Side-chain swaps in a nanobody designed against a Novosphingobium response regulator receiver protein

The starting design was a 121-residue nanobody (VHH) that lay across a helix, a neighbouring strand and part of a second helix of its target, a response regulator receiver protein from Novosphingobium. All structures and outcomes described here were computed rather than measured, and real binding may differ.

Target sequence: MERTTPTVLVIDDVAEIVEELLTLLSLREISATGAHSLDGAIGALENAPQIRVIACDVRLGKESGFDICDRIRTHPRLKARNFAYIFISGDPMRLNQASHLPKHSILTKPVEPRALIELLREKLDAMRTIG

Starting design: QVQLVESGGGLVQAGGSLRLSCAASGYTDSIEVMGWFRQAPGKEREGVAAMRLRDGRTLYADSVKGRFTISRDKGKNTVYLQMDSLKPEDTATYYCAALIFDDESYFHWHWGQGTQVTVSS

Structure prediction before any mutation:
């Protein structure tokens, strides 16, 4: 029960994609939660203190997935936590337009599930050594 | 709130079969996926099988494909795990789980209390 605390947050504005990813990750021993809006993502982070990796679609309907970084930086409780970021983009060339992003990794759509799982494991391993 | 009640665990010899049941009650309209997870002593929790309730699509862990089958009652939020060709490595506490999206505006797993499955050699 206590060992099921999520370490990964997945954010995509399409609820079915979130559901499918969360189910897949659970079958690959990655404990995750998910949201389909930035407000929901903040709620998930507040309720899961062990989340260390955020995988976020860059385009969240009318919102930008990059805004999660600013929301965390200005949040009174979340700003003290460290996260690894994976941004999922259909057009990696447009990512150069974003400044002030923390260190992050990019996955280009369409996302191959094995590639996402490998990257998540890499980030989780790196976060464990940083503390 | 959602409540999950598991049953059907027990002791079985290798090669045998067991059928686990999980009944969901309460605010079940918020449930998107039902499934089964397991945890052996000293190991991490792992997903075993899952079913998306709206269309019945299923997914399995590689370690149980061809041996375990998830199914459900028509019109009810009860899921089953048929476990055939059991191995000692399947020994674990099995948890029913539901993936929920509710008023908190994010997806989260809700867990049952677990039922013990012990497979003797």

Residues are numbered sequentially along each chain, without an antibody scheme. In the binder's CDR3, F107 sat between the target's first helix and the strand, Y106 rested on the second helix, and F101 met target H36. From CDR2, R52 and R54 paired with target E20 and E16, while framework F37 and G47 met target S26. Binder E32 and E46 lay near like charges, target E19 and E29. Each candidate was made from, and compared with, the best design so far, called the incumbent.

1. S105L+Y106R changed two CDR3 residues: S105 grazed target A35 and G40, while Y106 lay against target G43, A44 and N47 and hydrogen-bonded to N47. When the pair was introduced, the predicted complex was far weaker. No reliable pose emerged. Arginine may have been a poor substitute for a flat ring, but the two swaps could not be judged separately.

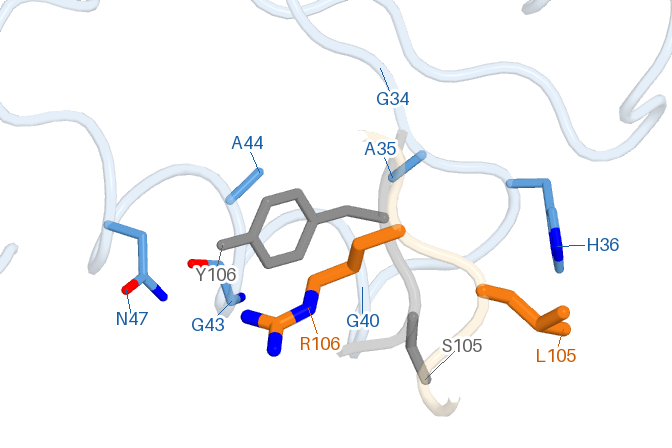
S105L+Y106R overlaid on the earlier pose near target G40, G43, A44 and N47, with old side chains gray, new ones orange and target residues blue. Each close-up shows one of several predicted models, with close polar atoms joined by dashes; the description keeps to bonds found in a majority of the models.

2. V33A shortened a CDR1 valine that only brushed target T23. Its predicted effect was a large loss of target engagement, and the binder could not be placed with confidence. So slight a contact did not explain this; the branched side chain may have supported the binder's own loops.

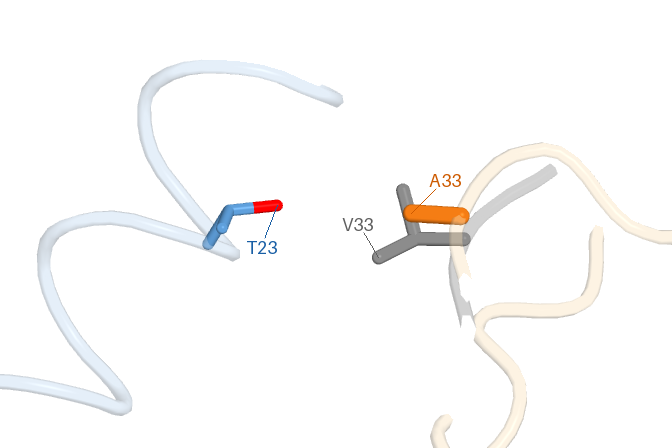
V33A beside target T23.

3. R52G removed the CDR2 side chain that formed a salt bridge with target E20. Per the model, it probably impaired recognition severely. The candidate had no dependable pose, perhaps because glycine both removed a positive charge facing an acidic helix and loosened the backbone.

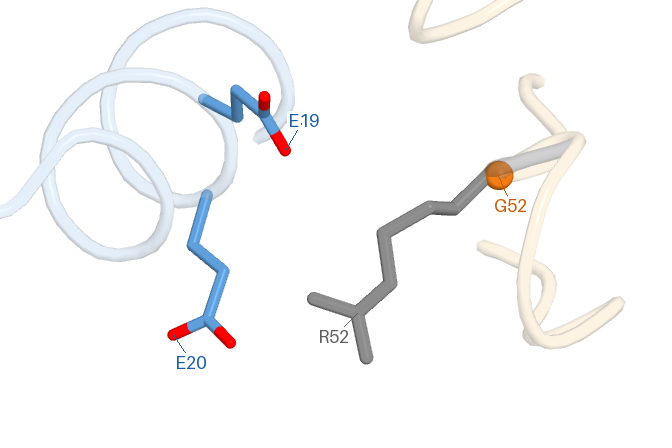
R52G overlaid on the earlier pose, near target E19 and E20.

4. R54H+Y106L replaced the CDR2 arginine paired with target E16 and the tyrosine lying on target G43, A44 and N47. This form was predicted to grip the target far less tightly. Its placement was uncertain. Histidine is mostly uncharged at neutral pH and leucine lacks a ring and hydroxyl, so either swap could have contributed.

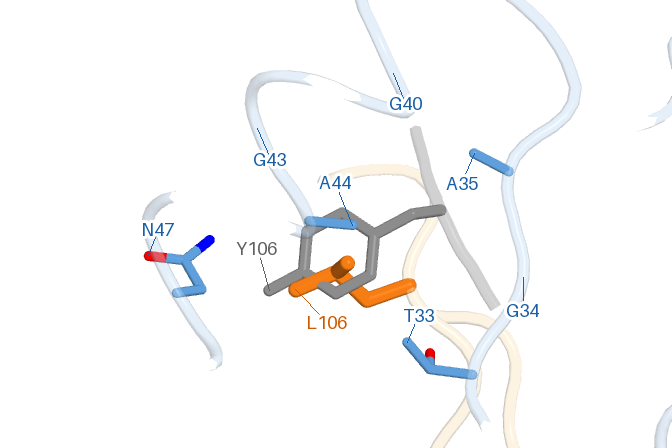
Y106L near target G40, G43, A44 and N47.

5. R52T put a small polar residue in place of the arginine bridging to target E20. It was expected to lower affinity greatly, and no trustworthy pose was found. Because threonine fared as badly as glycine, lost charge or reach was a likelier explanation than backbone flexibility alone.

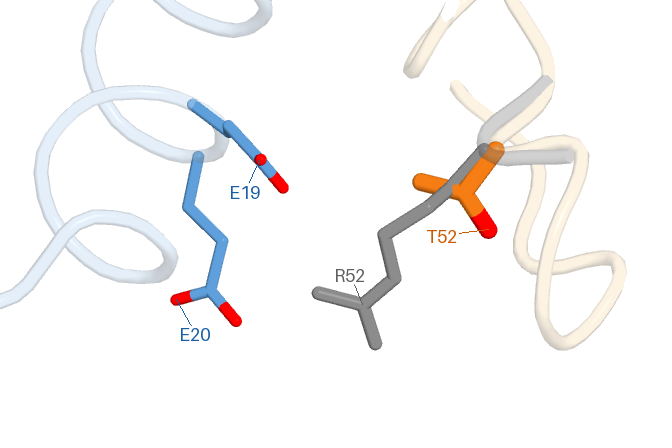
R52T superimposed on the earlier pose, beside target E19 and E20.

6. Y106L alone replaced the tyrosine that covered target G43 and A44 and hydrogen-bonded to target N47. With this swap, the modelled complex was far weaker and had no settled pose. The small glycine and alanine probably formed a shallow surface better suited to a flat ring than to a branched chain. This swap was enough to account for candidate 4, leaving the effect of R54H unknown.

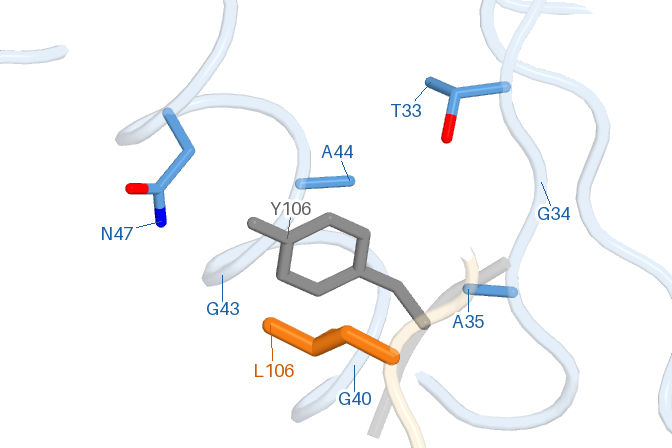
Y106L overlaid on the earlier pose, near target G43, A44 and N47.

7. R54L+F107L replaced the arginine paired with target E16 and the phenylalanine nestled among target A15, V18, E19, L22, G34 and H36. Predicted engagement fell far below the incumbent's, with no reliable placement. Leucine may have underfilled the phenylalanine's pocket, although the missing charge at position 54 could also have mattered.

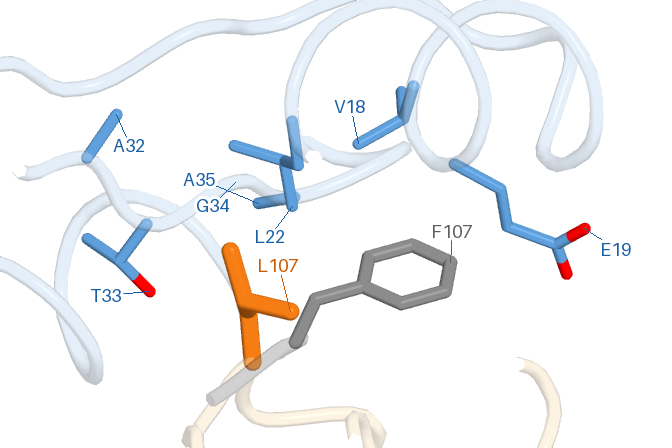
F107L superimposed on the earlier pose, among target V18, E19, L22 and G34.

8. E32L neutralized a CDR1 glutamate that lay against target E19 despite their like charges. According to the model, it probably impaired recognition, so the starting design remained the incumbent. Leucine still touched target E19, while binder W111 lost contact with target T4. Removing the repulsion was evidently insufficient, possibly because a hydrophobic side chain suited this charged surface poorly.

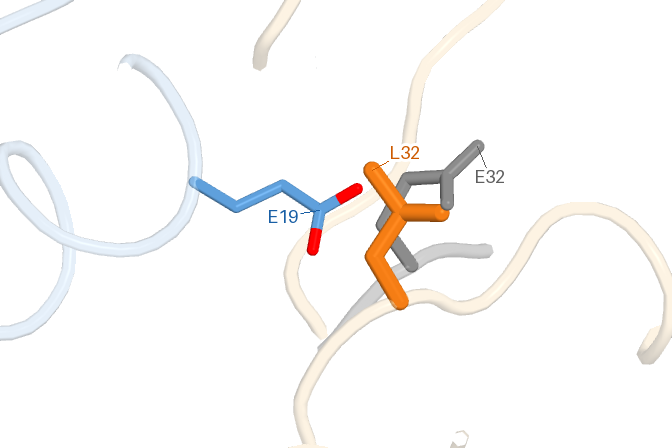
E32L beside target E19.

9. L59M+S105E changed the CDR2 leucine resting on target T23 and L27 and the CDR3 serine grazing target A35 and G40. This form was predicted to grip more tightly and became the incumbent. The flexible methionine reached target L24 as well as T23 and L27, whereas E105 made only the same faint contacts as serine. The wider packing offered one explanation, but this candidate isolated neither swap.

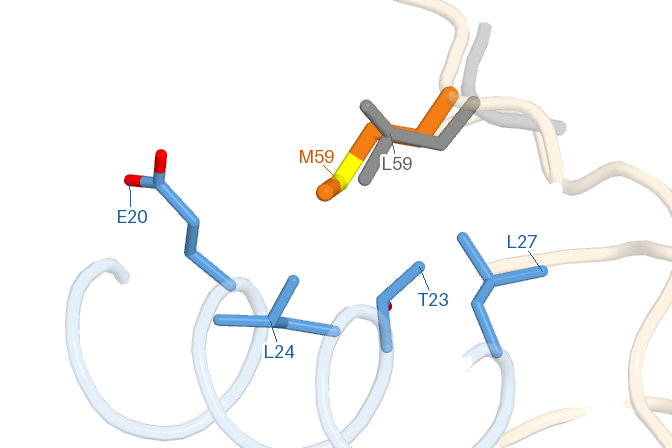
L59M near target E20, T23, L24 and L27.

10. E32L+F101D replaced the glutamate beside target E19 and the CDR3 phenylalanine lying on target H36. The pair was expected to leave affinity about the same and was not carried forward. L32 kept its contact, D101 hydrogen-bonded to target H36, and binder F107 traded contact with target E19 for A35. The new hydrogen bond may have offset lost ring packing in this setting.

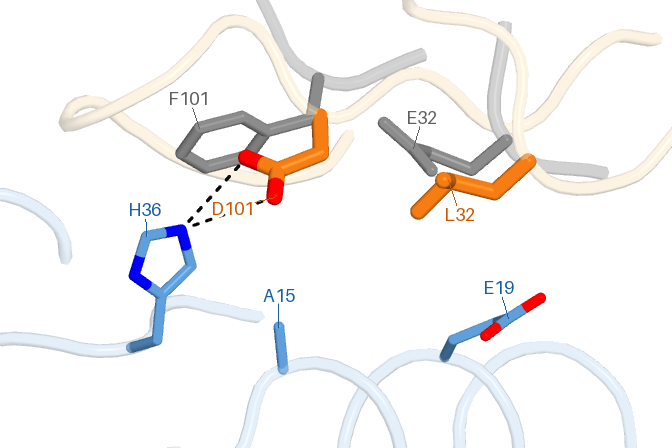
E32L+F101D with target A15, E19 and H36.

11. M59L restored leucine where methionine touched target T23, L24 and L27. When it was introduced, the predicted complex was essentially no different, and the incumbent kept M59. Leucine touched only target L27, while binder R52 regained a salt bridge to target E20 that the incumbent lacked. Either hydrophobic residue therefore seemed adequate, suggesting that S105E had contributed to the earlier gain despite its faint contacts.

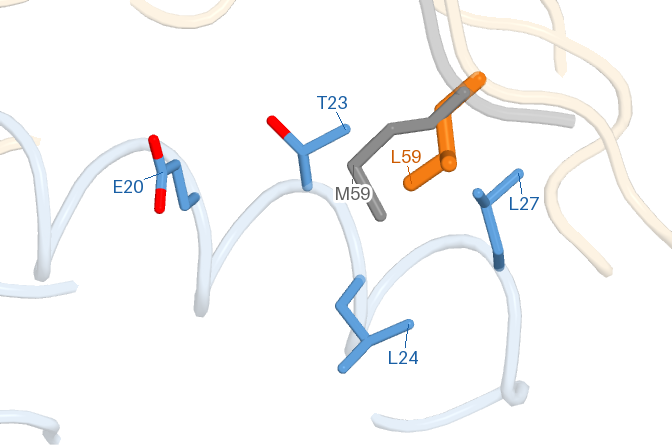
M59L near target E20, T23, L24 and L27.

12. E105G removed a CDR3 side chain at a position that scarcely met target A35 and G40. Predicted engagement improved, and this candidate, carrying M59 and G105, became the incumbent. Glycine added no direct contact, but binder E104 gained a hydrogen bond to target N47 and the like-charge approach of binder E32 to target E19 eased. Binder E46 also stopped packing against target E29, and binder R45 came near the similarly charged target R3. Glycine may have permitted a backbone turn that seated the loop better.

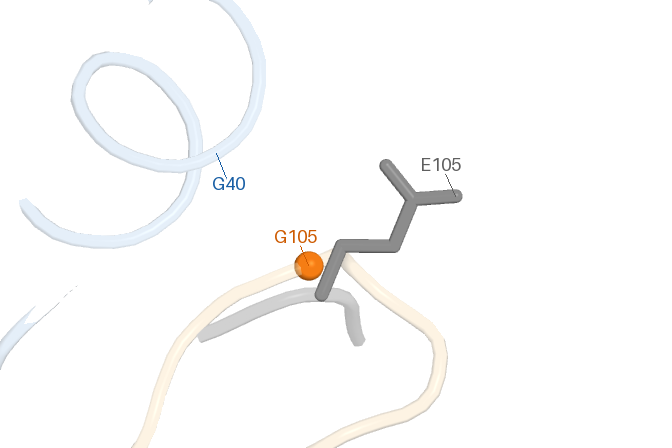
E105G beside target G40.

13. L99Y+Y106L enlarged a CDR3 leucine touching target E19 and L22 and replaced the tyrosine on target G43, A44 and N47. Per the model, recognition was probably much impaired, and no credible pose remained. Y106L had already been damaging alone, so little could be concluded about L99Y.

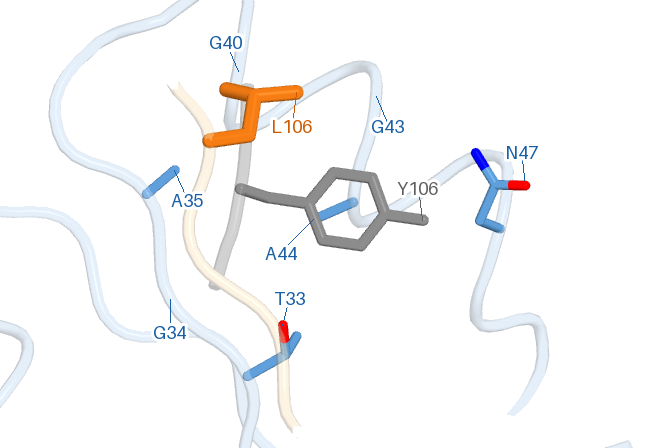
Y106L overlaid on the earlier pose, with target G40, G43, A44 and N47.

14. F101L+F107V removed two CDR3 rings, one on target H36 and the other in the pocket between helix and strand. This form was predicted to hold the target far less tightly. L101 still met target H36, and V107 kept the backbone hydrogen bonds to target T33 and G34 but no longer reached A15 or E19. An underfilled pocket was a plausible cause, although F101L may have shared responsibility.

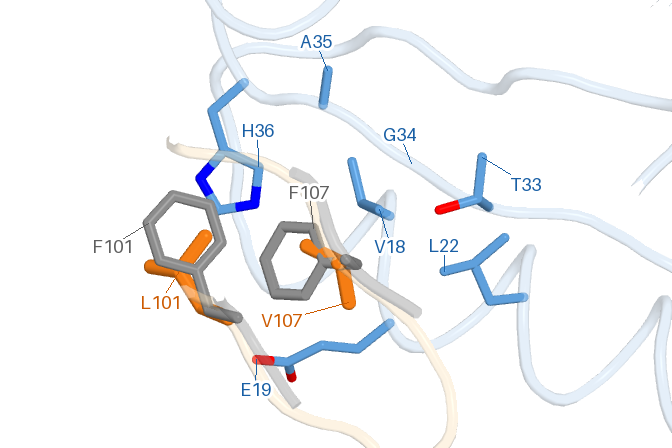
F101L+F107V among target V18, E19, L22, G34 and H36.

15. G105S returned serine to the position where glycine lightly touched target A35 and G40. It was expected to lower affinity sharply. Those faint contacts persisted, but the binder shifted on the target and its R45 moved away from target R3. Direct contacts did not explain the loss, which fitted the idea that position 105 acted through loop shape.

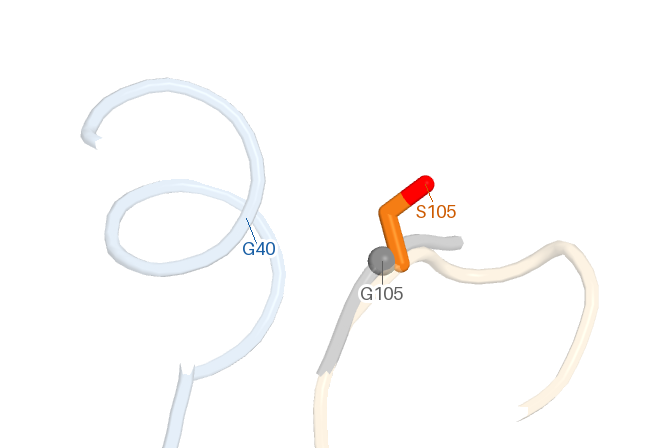
G105S beside target G40.

16. F101D alone replaced the ring resting on target H36. Once it was introduced, the modelled complex was weaker. Aspartate hydrogen-bonded to target H36, and binder Y106 took over from E104 in bonding to target N47. Binder V33 and Y106 also gained contacts with target E19 and A35, respectively. These additions apparently did not repay the lost ring packing. Why candidate 10 had fared differently was unclear, since it also differed at positions 32 and 105.

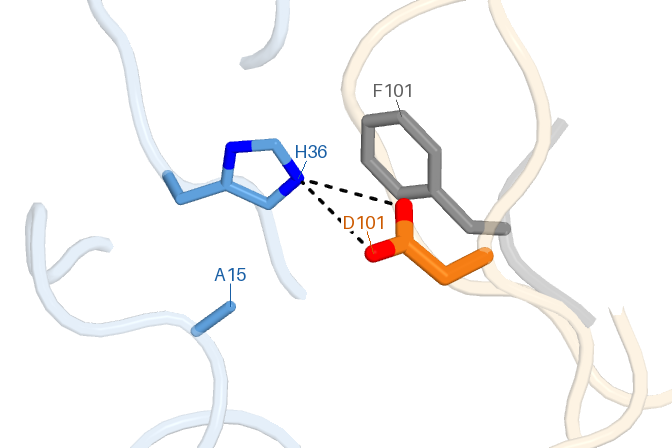
F101D near target A15 and H36.

17. E32K reversed the charge of the CDR1 residue lying against target E19. The model indicated that it probably enhanced recognition, and K32 joined M59 and G105 in the incumbent. Lysine stayed against target E19 without forming a salt bridge. Binder Y106 replaced E104 as the hydrogen-bond partner of target N47, and binder R45 drew away from target R3. Since neutral leucine had not helped, general attraction to the acidic helix was the likeliest reason.

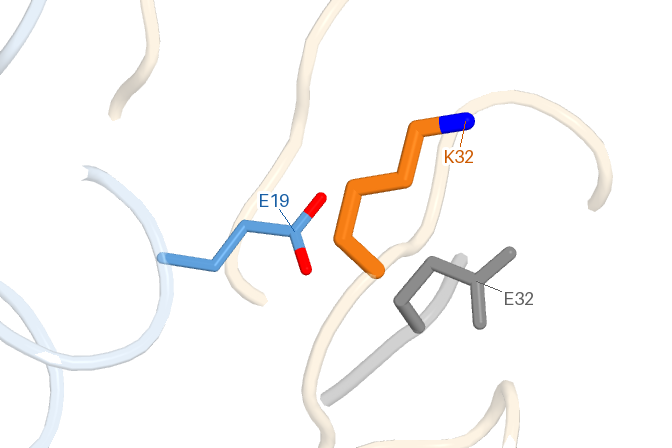
E32K beside target E19.

18. F101D+F107W replaced the ring on target H36 and enlarged the one in the pocket lined by target V18, L22 and G34. Predicted engagement was greatly reduced, and neither swap was kept. D101 hydrogen-bonded to target H36, W107 retained all of phenylalanine's contacts, and binder V33 and R52 gained packing against target E19. These contacts did not explain so large a loss. Tryptophan may have crowded the pocket, but F101D had also been unfavourable alone.

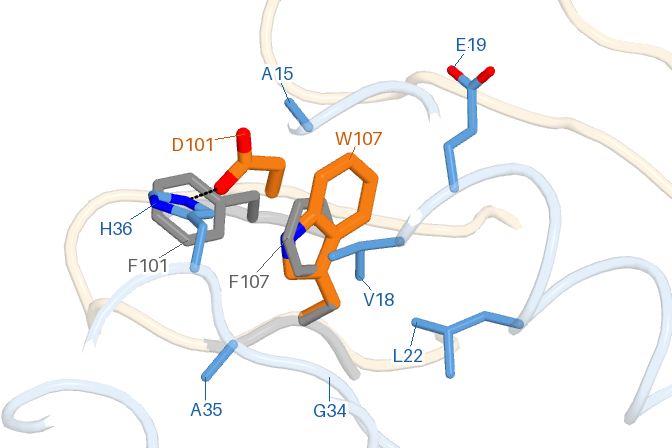
F101D+F107W among target A15, V18, E19, L22, G34 and H36.

The best design overall was candidate 17, which differed from the start by E32K+L59M+S105G. It was predicted to bind far better than the starting design, with a confidently modelled interface.

Final design: QVQLVESGGGLVQAGGSLRLSCAASGYTDSIKVMGWFRQAPGKEREGVAAMRLRDGRTMYADSVKGRFTISRDKGKNTVYLQMDSLKPEDTATYYCAALIFDDEGYFHWHWGQGTQVTVSS

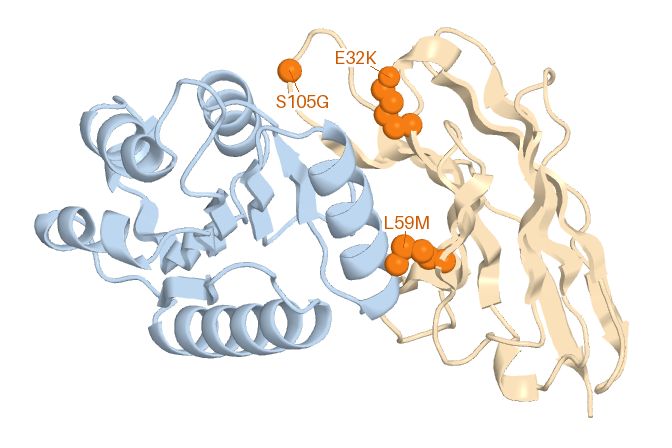
The whole final complex, with the target pale blue, the binder pale orange and the side chains that differ from the start as orange spheres.

Against this target, the predictions favoured an interface carried by aromatic CDR3 residues. Tyrosine suited binder position 106, covering target G43 and A44 and bonding to N47. Phenylalanine suited position 101, against target H36, and position 107, where it filled the pocket while its backbone bonded to target T33 and G34. Every candidate with a smaller or larger residue at 107 fared much worse, although none changed that position alone. Glycine was preferred at 105 and valine over alanine at 33, probably for reasons of loop shape, while position 59 accepted methionine or leucine against target L27.

The predictions also favoured positive charge facing target E16, E19 and E20, notably lysine at binder position 32 and arginine at 52. The exact pairings varied: in the final design binder R54 bridged to target E19 and binder R57 to target E20, while R52 had no salt bridge. The changes to avoid, on this computed evidence, were removing the CDR3 rings, shortening R52 or V33, returning serine to position 105, and placing leucine alone at position 32, where a complementary charge did better.